# Mutating a minibinder against human AMMECR1-like protein

The target is the AMMECR1 domain of human AMMECR1-like protein. Its binding site combines an exposed strand edge with neighboring loops and helices.

Target sequence: NTTKNLVVTAEMCCYCFDVLYCHLYGFPQPRLPRFTNDPYPLFVTWKTGRDKRLRGCIGTFSAMNLHSGLREYTLTSALKDSRFPPLTREELPKLFCSVSLLTNFEDASDYLDWEVGVHGIRIEFINEKGVKRTATYLPEVAKEQDWDQIQTIDSLLRKGGFKAPITSEFRKTIKLTRYRSEKVTISYAEYIASR

Starting 75-residue minibinder: MRDKILKLLMEYAKKYREEKGISEEEVLNNIQVFENDEDPPKLEVYLKGLIIVAELEDGEVEIFNVETGFRVIYR

Folding the sequences together gives this model.
């Protein structure tokens, strides 16, 4: 998996625009797109205007088949993000659509087998009460906090509700999965030009 | 359900904004919301450099502050 082989494509954003356009104009939903229907966790983001203000952003860590997932979260992000009123037809020309996919999930060989600024991580651990827990950080979190790997793991254990002292022996018991995030953005003008 | 959690997070973000000296618009432009099926399942809200995790059980909402490592509970 290299940067040359991204899963995310501009056509995915175009599909999201198709879905939103058809919904806002009351047309039947578009035909299935040609890109892969493999499952990925996904987020759809709408921004508006020349200053690219946030207009809606809802996503899921659940892997969803891309066709239904992008359709669902296109509309969820546009219409059901309670920070904003439902998006209107008149707003379409000002929009930017971003599709984000979480990709390249790999079981790490140990809790240090990942790279800050490159990977997101998901951990699975048994807490102090013997209960299995999981927690996830997106790739940008550790870098934004200026954390090393240990600081990130310890913070993520606390996010996941682990309340006991964290020891080096306990860290070795963690099951870590690492992954990457991919994103593409297009404007409504670019979408129209491609049609 | 999502509306209640977002309202509480926006109120918490207001206090965060005042402490960090950043505009309300900048905060709003950097909030991301996603449904998370982790164990336990959560609605997670990400705020620029600060991750706020919210759980809704029996009317309670728990918010985790990434910077401090502490939780705040709203009832």
């Amino acid at each position: 998996n290299t940067t040359k082989n991204l899963v995310v494509t501009a056509e995915m954003c175009c599909y999201c625009f198709d879905v939103l356009y058809c919904h806002l104009y009351g047309f039947p939903q578009p035909r299935l797109p040609r890109f892969t229907n493999d499952p990925y966790p996904l987020f759809v983001t709408w921004k508006t205007g020349r200053d690219k203000r946030l207009r809606g952003c809802i996503g899921t860590f659940s892997a969803m088949n891309l066709h239904s997932g992008l359709r669902e979260y296109t509309l969820t992000s546009a219409l059901k993000d309670s920070r904003f009123p439902p998006l209107t037809r008149e707003e379409l020309p000002k929009l930017f659509c971003s599709v984000s996919l979480l990709t390249n999930f790999e079981d790490a060989s140990d809790y240090l087998d990942w790279e800050v600024g490159v990977h997101g991580i998901r951990i699975e651990f048994i807490n102090e009460k013997g209960v299995k827990r999981t927690a996830t950080y997106l790739p940008e979190v550790a870098k934004e906090q200026d954390w090393d790997q240990i600081q990130t793991i310890d913070s993520l254990l606390r996010k996941g509700g682990f309340k006991a002292p964290i020891t080096s022996e306990f860290r070795k018991t963690i099951k870590l999965t690492r992954y990457r995030s991919e994103k593409v953005t297009i404007s409504y003008a670019e979408y129209i030009a491609s049609r | 359900m999502r509306d209640k959690i977002l309202k509480l997070l926006m109120e918490y973000a207001k206090k965060y904004r005042e402490e960090k000296g950043i505009s309300e618009e900048e905060v709003l432009n950097n909030i991301q919301v996603f449904e998370n099926d982790e164990d336990p399942p959560k609605l997670e809200v990400y705020l620029k450099g600060l991750i706020i995790v919210a759980e809704l059980e029996d009317g309670e909402v728990e918010i985790f502050n990434v910077e401090t490592g502490f939780r705040v509970i709203y009832r």

The binder's first strand pairs with the target backbone around Gly59, while its other strands face target residues including Tyr137 and Lys159. All structures and binding outcomes here are computed predictions, with no measurements behind them. Each trial mutates the working design, meaning the best binder so far.

## Trial 1: p.Glu35Ala/p.Asp37Gln

Binder Glu35, in the first strand, pairs with the backbone of target Gly59 and Phe61 and hydrogen-bonds to Tyr73. Binder Asp37 grazes target Phe61 and Ser62. Predicted binding after these mutations is weaker, and both are dropped. No reliable placement emerges. Losing the Tyr73 bond may contribute, but the two effects are not separated.

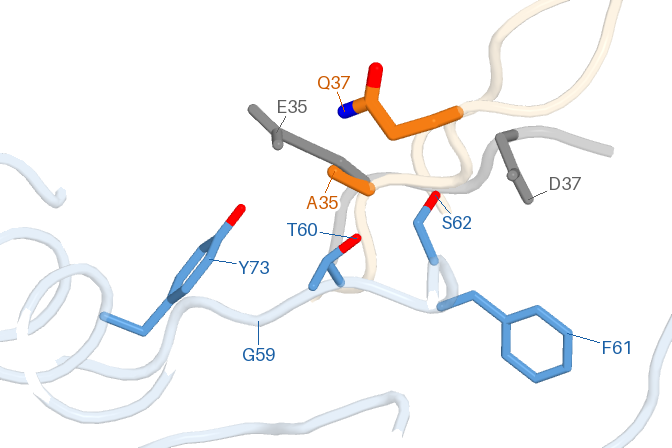
The p.Glu35Ala/p.Asp37Gln sites near target Gly59, Phe61 and Tyr73, with old side chains gray, new ones orange and target residues blue. Throughout, dashed lines are the polar contacts of just the one model drawn; only those that persist from model to model count as bonds in the text.

## Trial 2: p.Glu38Ser/p.Phe64Tyr

Binder loop residue Glu38 rests against target Thr134 and Ala135 and bonds to the Thr136 backbone. Binder Phe64, in the fourth strand, lies against target Arg158 and Lys159. The prediction flags an affinity loss, so neither mutation stays. Docking becomes uncertain, perhaps because serine is too short or the tyrosine hydroxyl fits poorly.

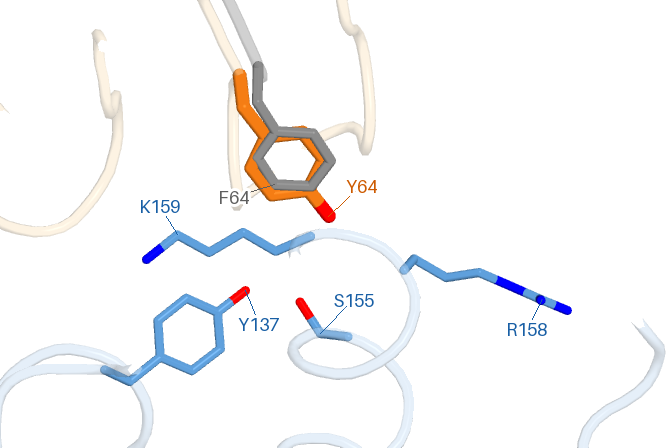
The p.Phe64Tyr site beside target Arg158 and Lys159.

## Trial 3: p.Glu35Ile

Isoleucine replaces the binder glutamate that hydrogen-bonds to target Tyr73. The variant's predicted affinity decreases, and the starting sequence remains the working design. Its placement is unresolved. Neither isoleucine nor alanine can make a side-chain hydrogen bond, suggesting that the starting arrangement relies on one.

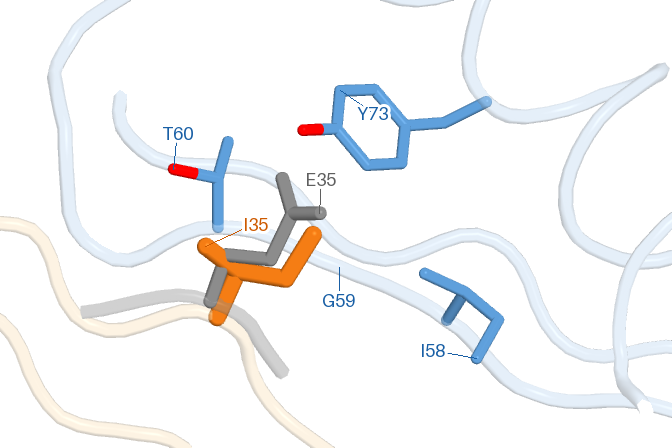
The p.Glu35Ile site with target Ile58, Gly59 and Tyr73.

## Trial 4: p.Arg2Leu/p.Asp3Glu/p.Asn36Glu

In the binder's first helix, Arg2 brushes target Ile58, Thr76 and Lys80, and Asp3 hydrogen-bonds to target Ser82. Binder loop residue Asn36 rests on target Phe61. Modelled binding goes up sharply, and this becomes the working design.

The binder shifts. Its Leu2 settles against target Ser82, which its Glu3 only skims, and its Glu36 hydrogen-bonds to target Thr60 and Ser62. The backbones of binder Leu28 and Glu35 gain bonds to target Arg83 and Tyr73, respectively, while pairing with target Phe61 is lost. Better helix packing and new hydrogen bonds plausibly help, though no single mutation can take the credit.

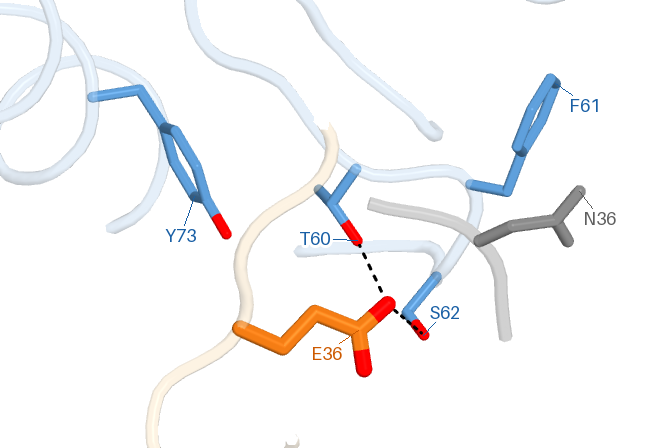
The p.Asn36Glu site near target Thr60, Phe61 and Ser62, with the old binder superimposed on the new pose.

## Trial 5: p.Ile51Leu

Binder Ile51, in the third strand, nestles against target Tyr137, Gln145 and Trp147. Computed binding after the mutation is much weaker, so isoleucine stays. No dependable complex emerges. Since leucine is similarly sized and hydrophobic, isoleucine's branching probably suits the strand or this aromatic surface better.

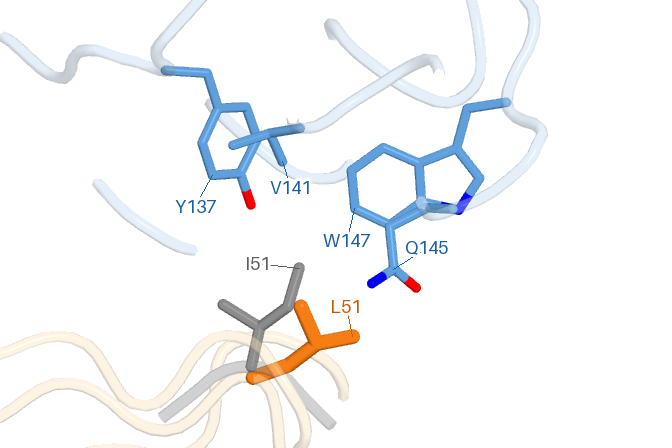
The p.Ile51Leu site among target Tyr137, Val141, Gln145 and Trp147.

## Trial 6: p.Glu36Asn/p.Asp37Lys

Binder Glu36 bonds to target Thr60 and Ser62, while binder Asp37 sits near the similarly charged target Glu72. The prediction suggests little change in affinity, and the working design stands. Binder Asn36 keeps the Ser62 bond, and Lys37 scarcely reaches target Glu72. Relief of repulsion may offset the lost Thr60 bond, or both may matter little.

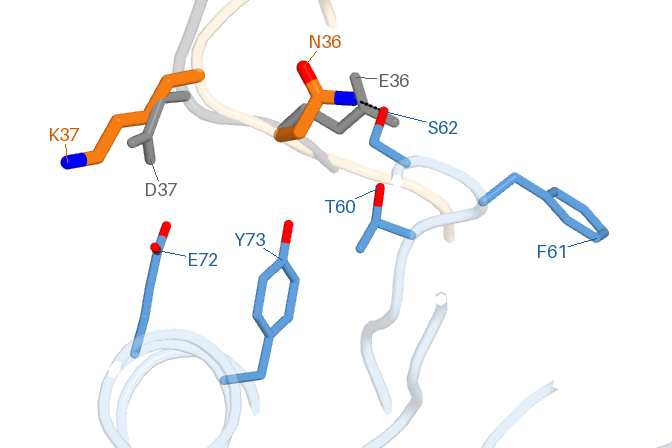
The p.Glu36Asn/p.Asp37Lys sites near target Thr60, Ser62 and Glu72.

## Trial 7: p.Asn29Val/p.Glu67His

Binder Asn29, in the second helix, lightly touches target Leu54, and binder loop residue Glu67 grazes target Gln145. The variant's predicted affinity decreases greatly, and it is discarded. The binder cannot be placed reliably, a result that such faint original contacts do not explain.

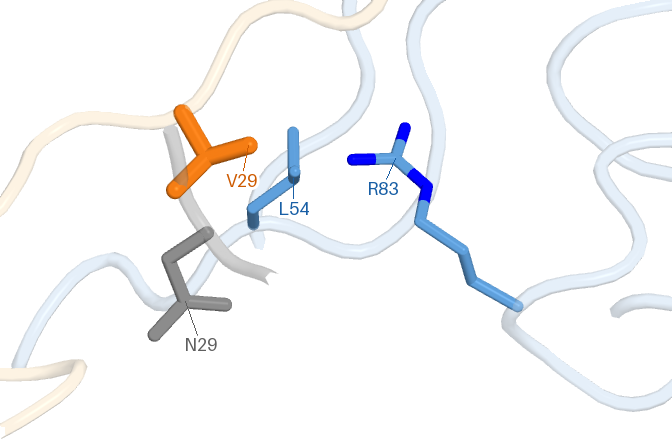
The p.Asn29Val site with target Leu54 and Arg83.

## Trial 8: p.Tyr12Phe/p.Phe64Ile

Binder Tyr12, in the first helix, has no persistent target contact, while binder Phe64 leans on target Lys159. Predicted binding goes up, and both mutations are carried forward. Neither new residue steadily touches the target, although binder Gln32 now meets target Leu138. The contacts leave the gain largely unexplained; improved packing within the binder is one possibility.

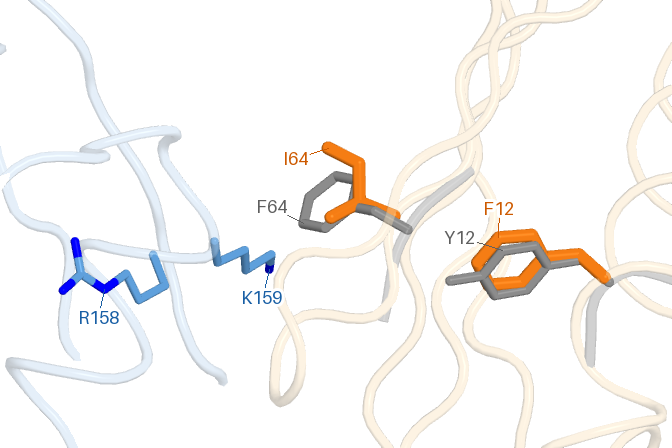
The p.Tyr12Phe/p.Phe64Ile sites with target Arg158 and Lys159.

## Trial 9: p.Glu35Ile

Binder Glu35 now bonds to target Gly59 and Tyr73 through its backbone. Modelled binding after the mutation is slightly stronger, and Ile35 joins the working design. It keeps both bonds and adds contact with target Ile58, while binder Glu36 gains a bond to the target Phe61 backbone.

The same mutation was unfavorable in trial 3. The intervening shift probably made the glutamate side chain dispensable, letting a hydrophobic, strand-favoring residue help.

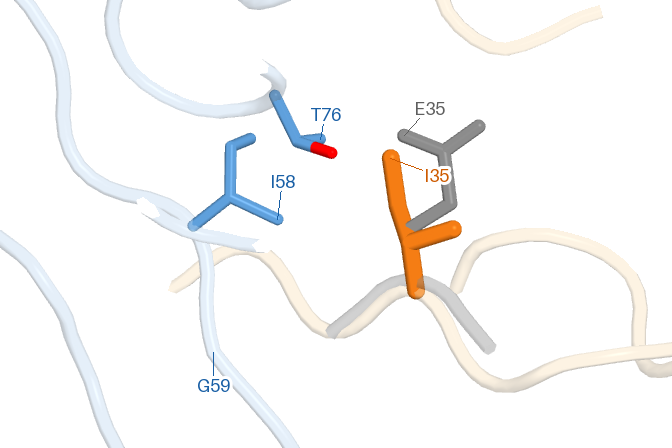
The p.Glu35Ile site beside target Ile58, Gly59 and Thr76.

## Trial 10: p.Glu44Trp/p.Lys48Asn

Binder Glu44, in the second strand, forms a salt bridge with target Lys159. Binder loop residue Lys48 forms another with target Asp146 and lies against Gln145. The prediction flags a large affinity loss, and both mutations are rejected. No clear binding arrangement remains. Removing both charge pairs is a likely cause, though tryptophan's bulk could also interfere.

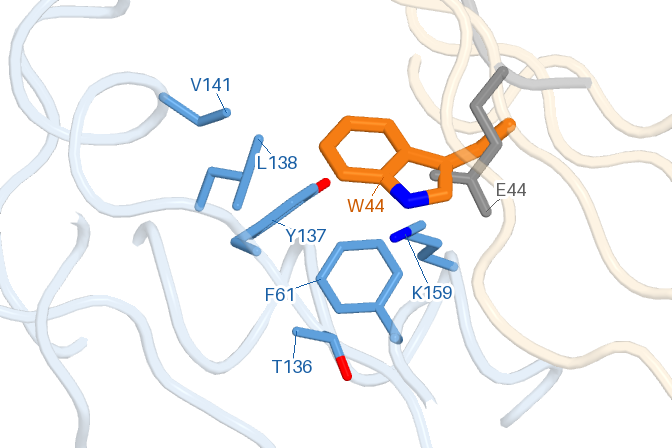
The p.Glu44Trp site near target Tyr137, Leu138 and Lys159.

## Trial 11: p.Glu36Phe

Binder Glu36 hydrogen-bonds to target Thr60, Ser62 and the Phe61 backbone. The variant's computed affinity is roughly maintained, and the working design keeps glutamate. The new ring lies across target Thr60, Ser62 and Met64, so packing apparently compensates for the missing hydrogen bonds.

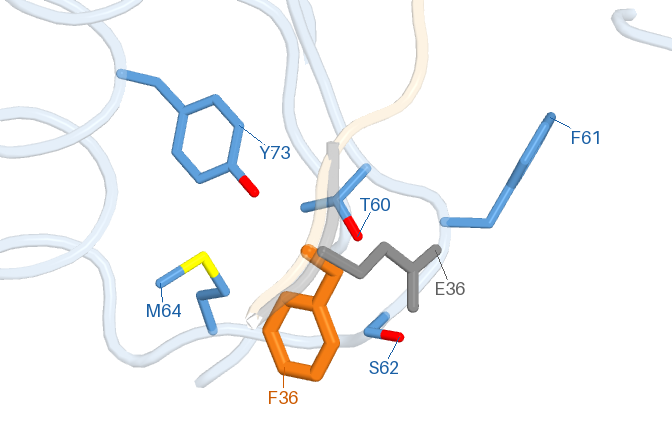
The p.Glu36Phe site with target Thr60, Ser62 and Met64.

## Trial 12: p.Leu2Arg/p.Ile5Val/p.Glu36Asn

In the binder, Leu2 contacts target Ser82, Ile5 has no lasting target contact, and Glu36 bonds to target Thr60 through Ser62. Predicted binding goes down steeply, and none of the mutations is kept. The binder's position becomes uncertain. Because Asn36 was tolerated in trial 6, suspicion falls on the two helix mutations, although neither is tested alone.

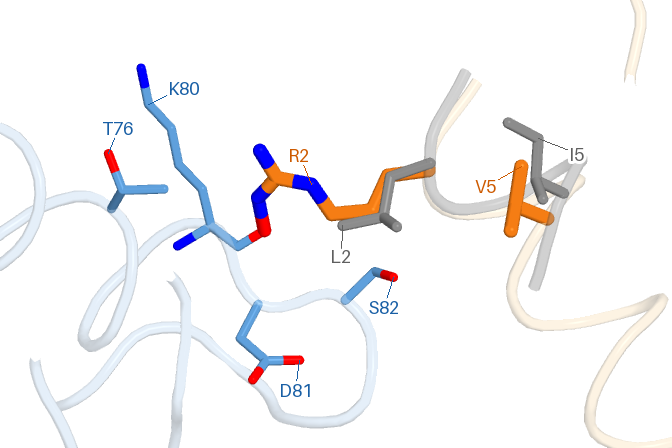
The p.Leu2Arg/p.Ile5Val sites with target Thr76, Lys80 and Ser82.

## Trial 13: p.Gln32Trp/p.Lys48Gln/p.Ile51Met

In the binder, first-strand Gln32 skims target Phe43 and Leu138, Lys48 pairs with target Asp146, and Ile51 meets target Tyr137, Gln145 and Trp147. Expected binding after these mutations is far weaker, leaving the working design unchanged. No trustworthy pose results. The lost salt bridge and reshaped hydrophobic contact echo trials 10 and 5, but crowding by tryptophan is also possible.

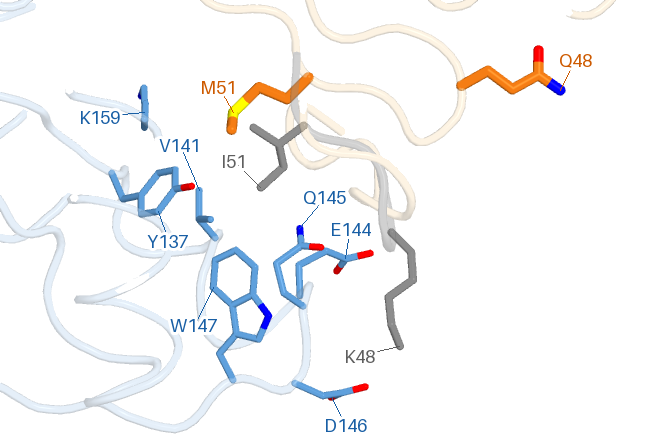
The p.Lys48Gln/p.Ile51Met sites near target Tyr137, Gln145, Asp146 and Trp147.

## Trial 14: p.Glu25Trp/p.Gln32Leu/p.Leu47Asn

Binder Glu25, in the second helix, brushes target Arg53, and binder Gln32 grazes target Phe43 and Leu138. Binder Leu47, in the second strand, bonds through its backbone to target Gln145. The prediction flags a severe affinity loss, so the set is dropped. Docking is unresolved, and the contacts offer no clear cause. A polar residue at position 47 might destabilize the binder's sheet.

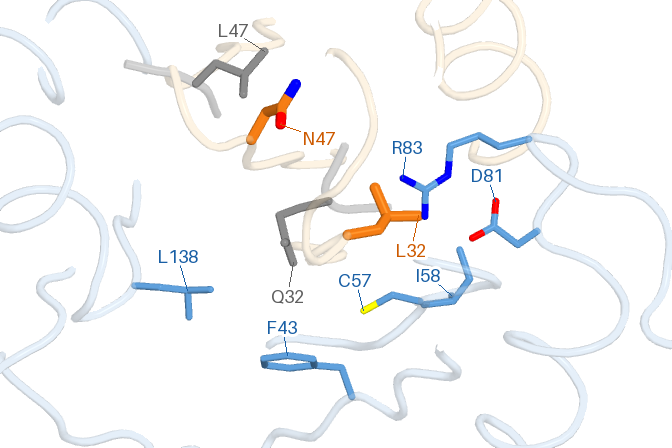
The p.Gln32Leu/p.Leu47Asn sites with target Phe43, Arg83 and Leu138.

## Trial 15: p.Leu28Pro

Binder Leu28, in the second helix, holds target Arg83 through packing and a backbone hydrogen bond. The variant's predicted affinity decreases sharply, and leucine is retained. Proline only grazes target Leu54, and the binder shifts, so its Glu3 and Lys7 replace its Leu2 and Leu6 against target Ser82. Proline probably distorts the helix that presents the Arg83 contact.

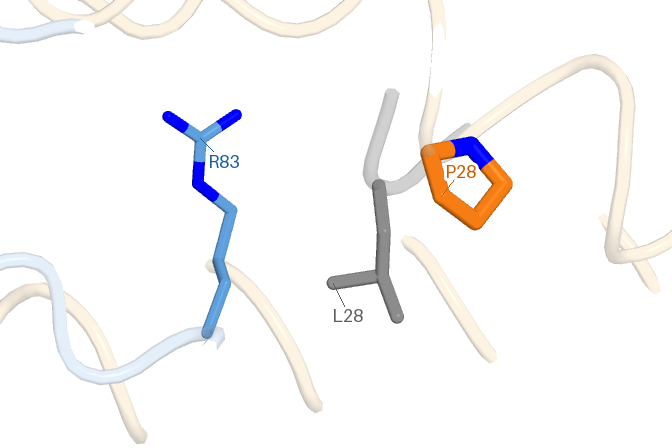
The p.Leu28Pro site beside target Arg83.

## The resulting design: p.Arg2Leu/p.Asp3Glu/p.Tyr12Phe/p.Glu35Ile/p.Asn36Glu/p.Phe64Ile

The best design combines trials 4, 8 and 9 and is predicted to bind far better than the starting sequence.

Final sequence: MLEKILKLLMEFAKKYREEKGISEEEVLNNIQVFIEDEDPPKLEVYLKGLIIVAELEDGEVEIINVETGFRVIYR

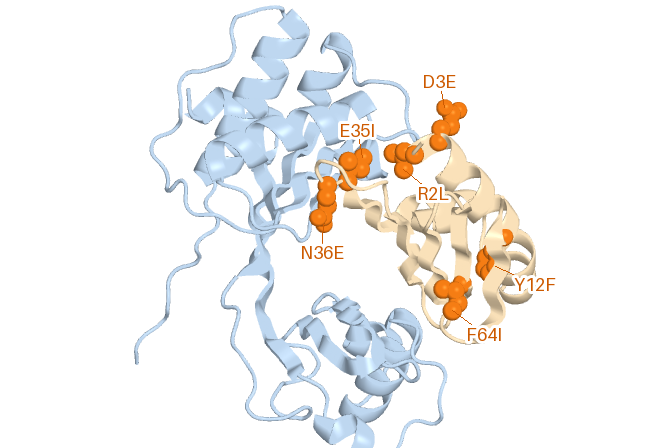
The whole final complex, with the target pale blue, the binder pale orange and mutated side chains as orange spheres.

## What this target wants

The predictions favor a binder strand paired with target Gly59, with hydrophobic Val33 and Ile35 against target Ile58 and aromatic Phe34 against target Phe43 and Phe61. Isoleucine at position 35 appears useful only once the binder backbone supplies the bond to target Tyr73. Binder position 36 is more permissive, accepting hydrogen-bonding or aromatic side chains.

On one flank, the favored design places binder Leu2, Leu6 and Leu28 against the target's Ser82–Arg83 loop. On the other, it fits beta-branched Ile51 against target Tyr137 and Trp147, with acidic Glu44 facing target Lys159 and basic Lys48 facing target Asp146.

The predictions argue against leucine at binder position 51 and proline at 28. Less directly, because the mutations came in groups, they also discourage removing the salt bridges or replacing binder Leu2 or Leu47 with charged or polar residues.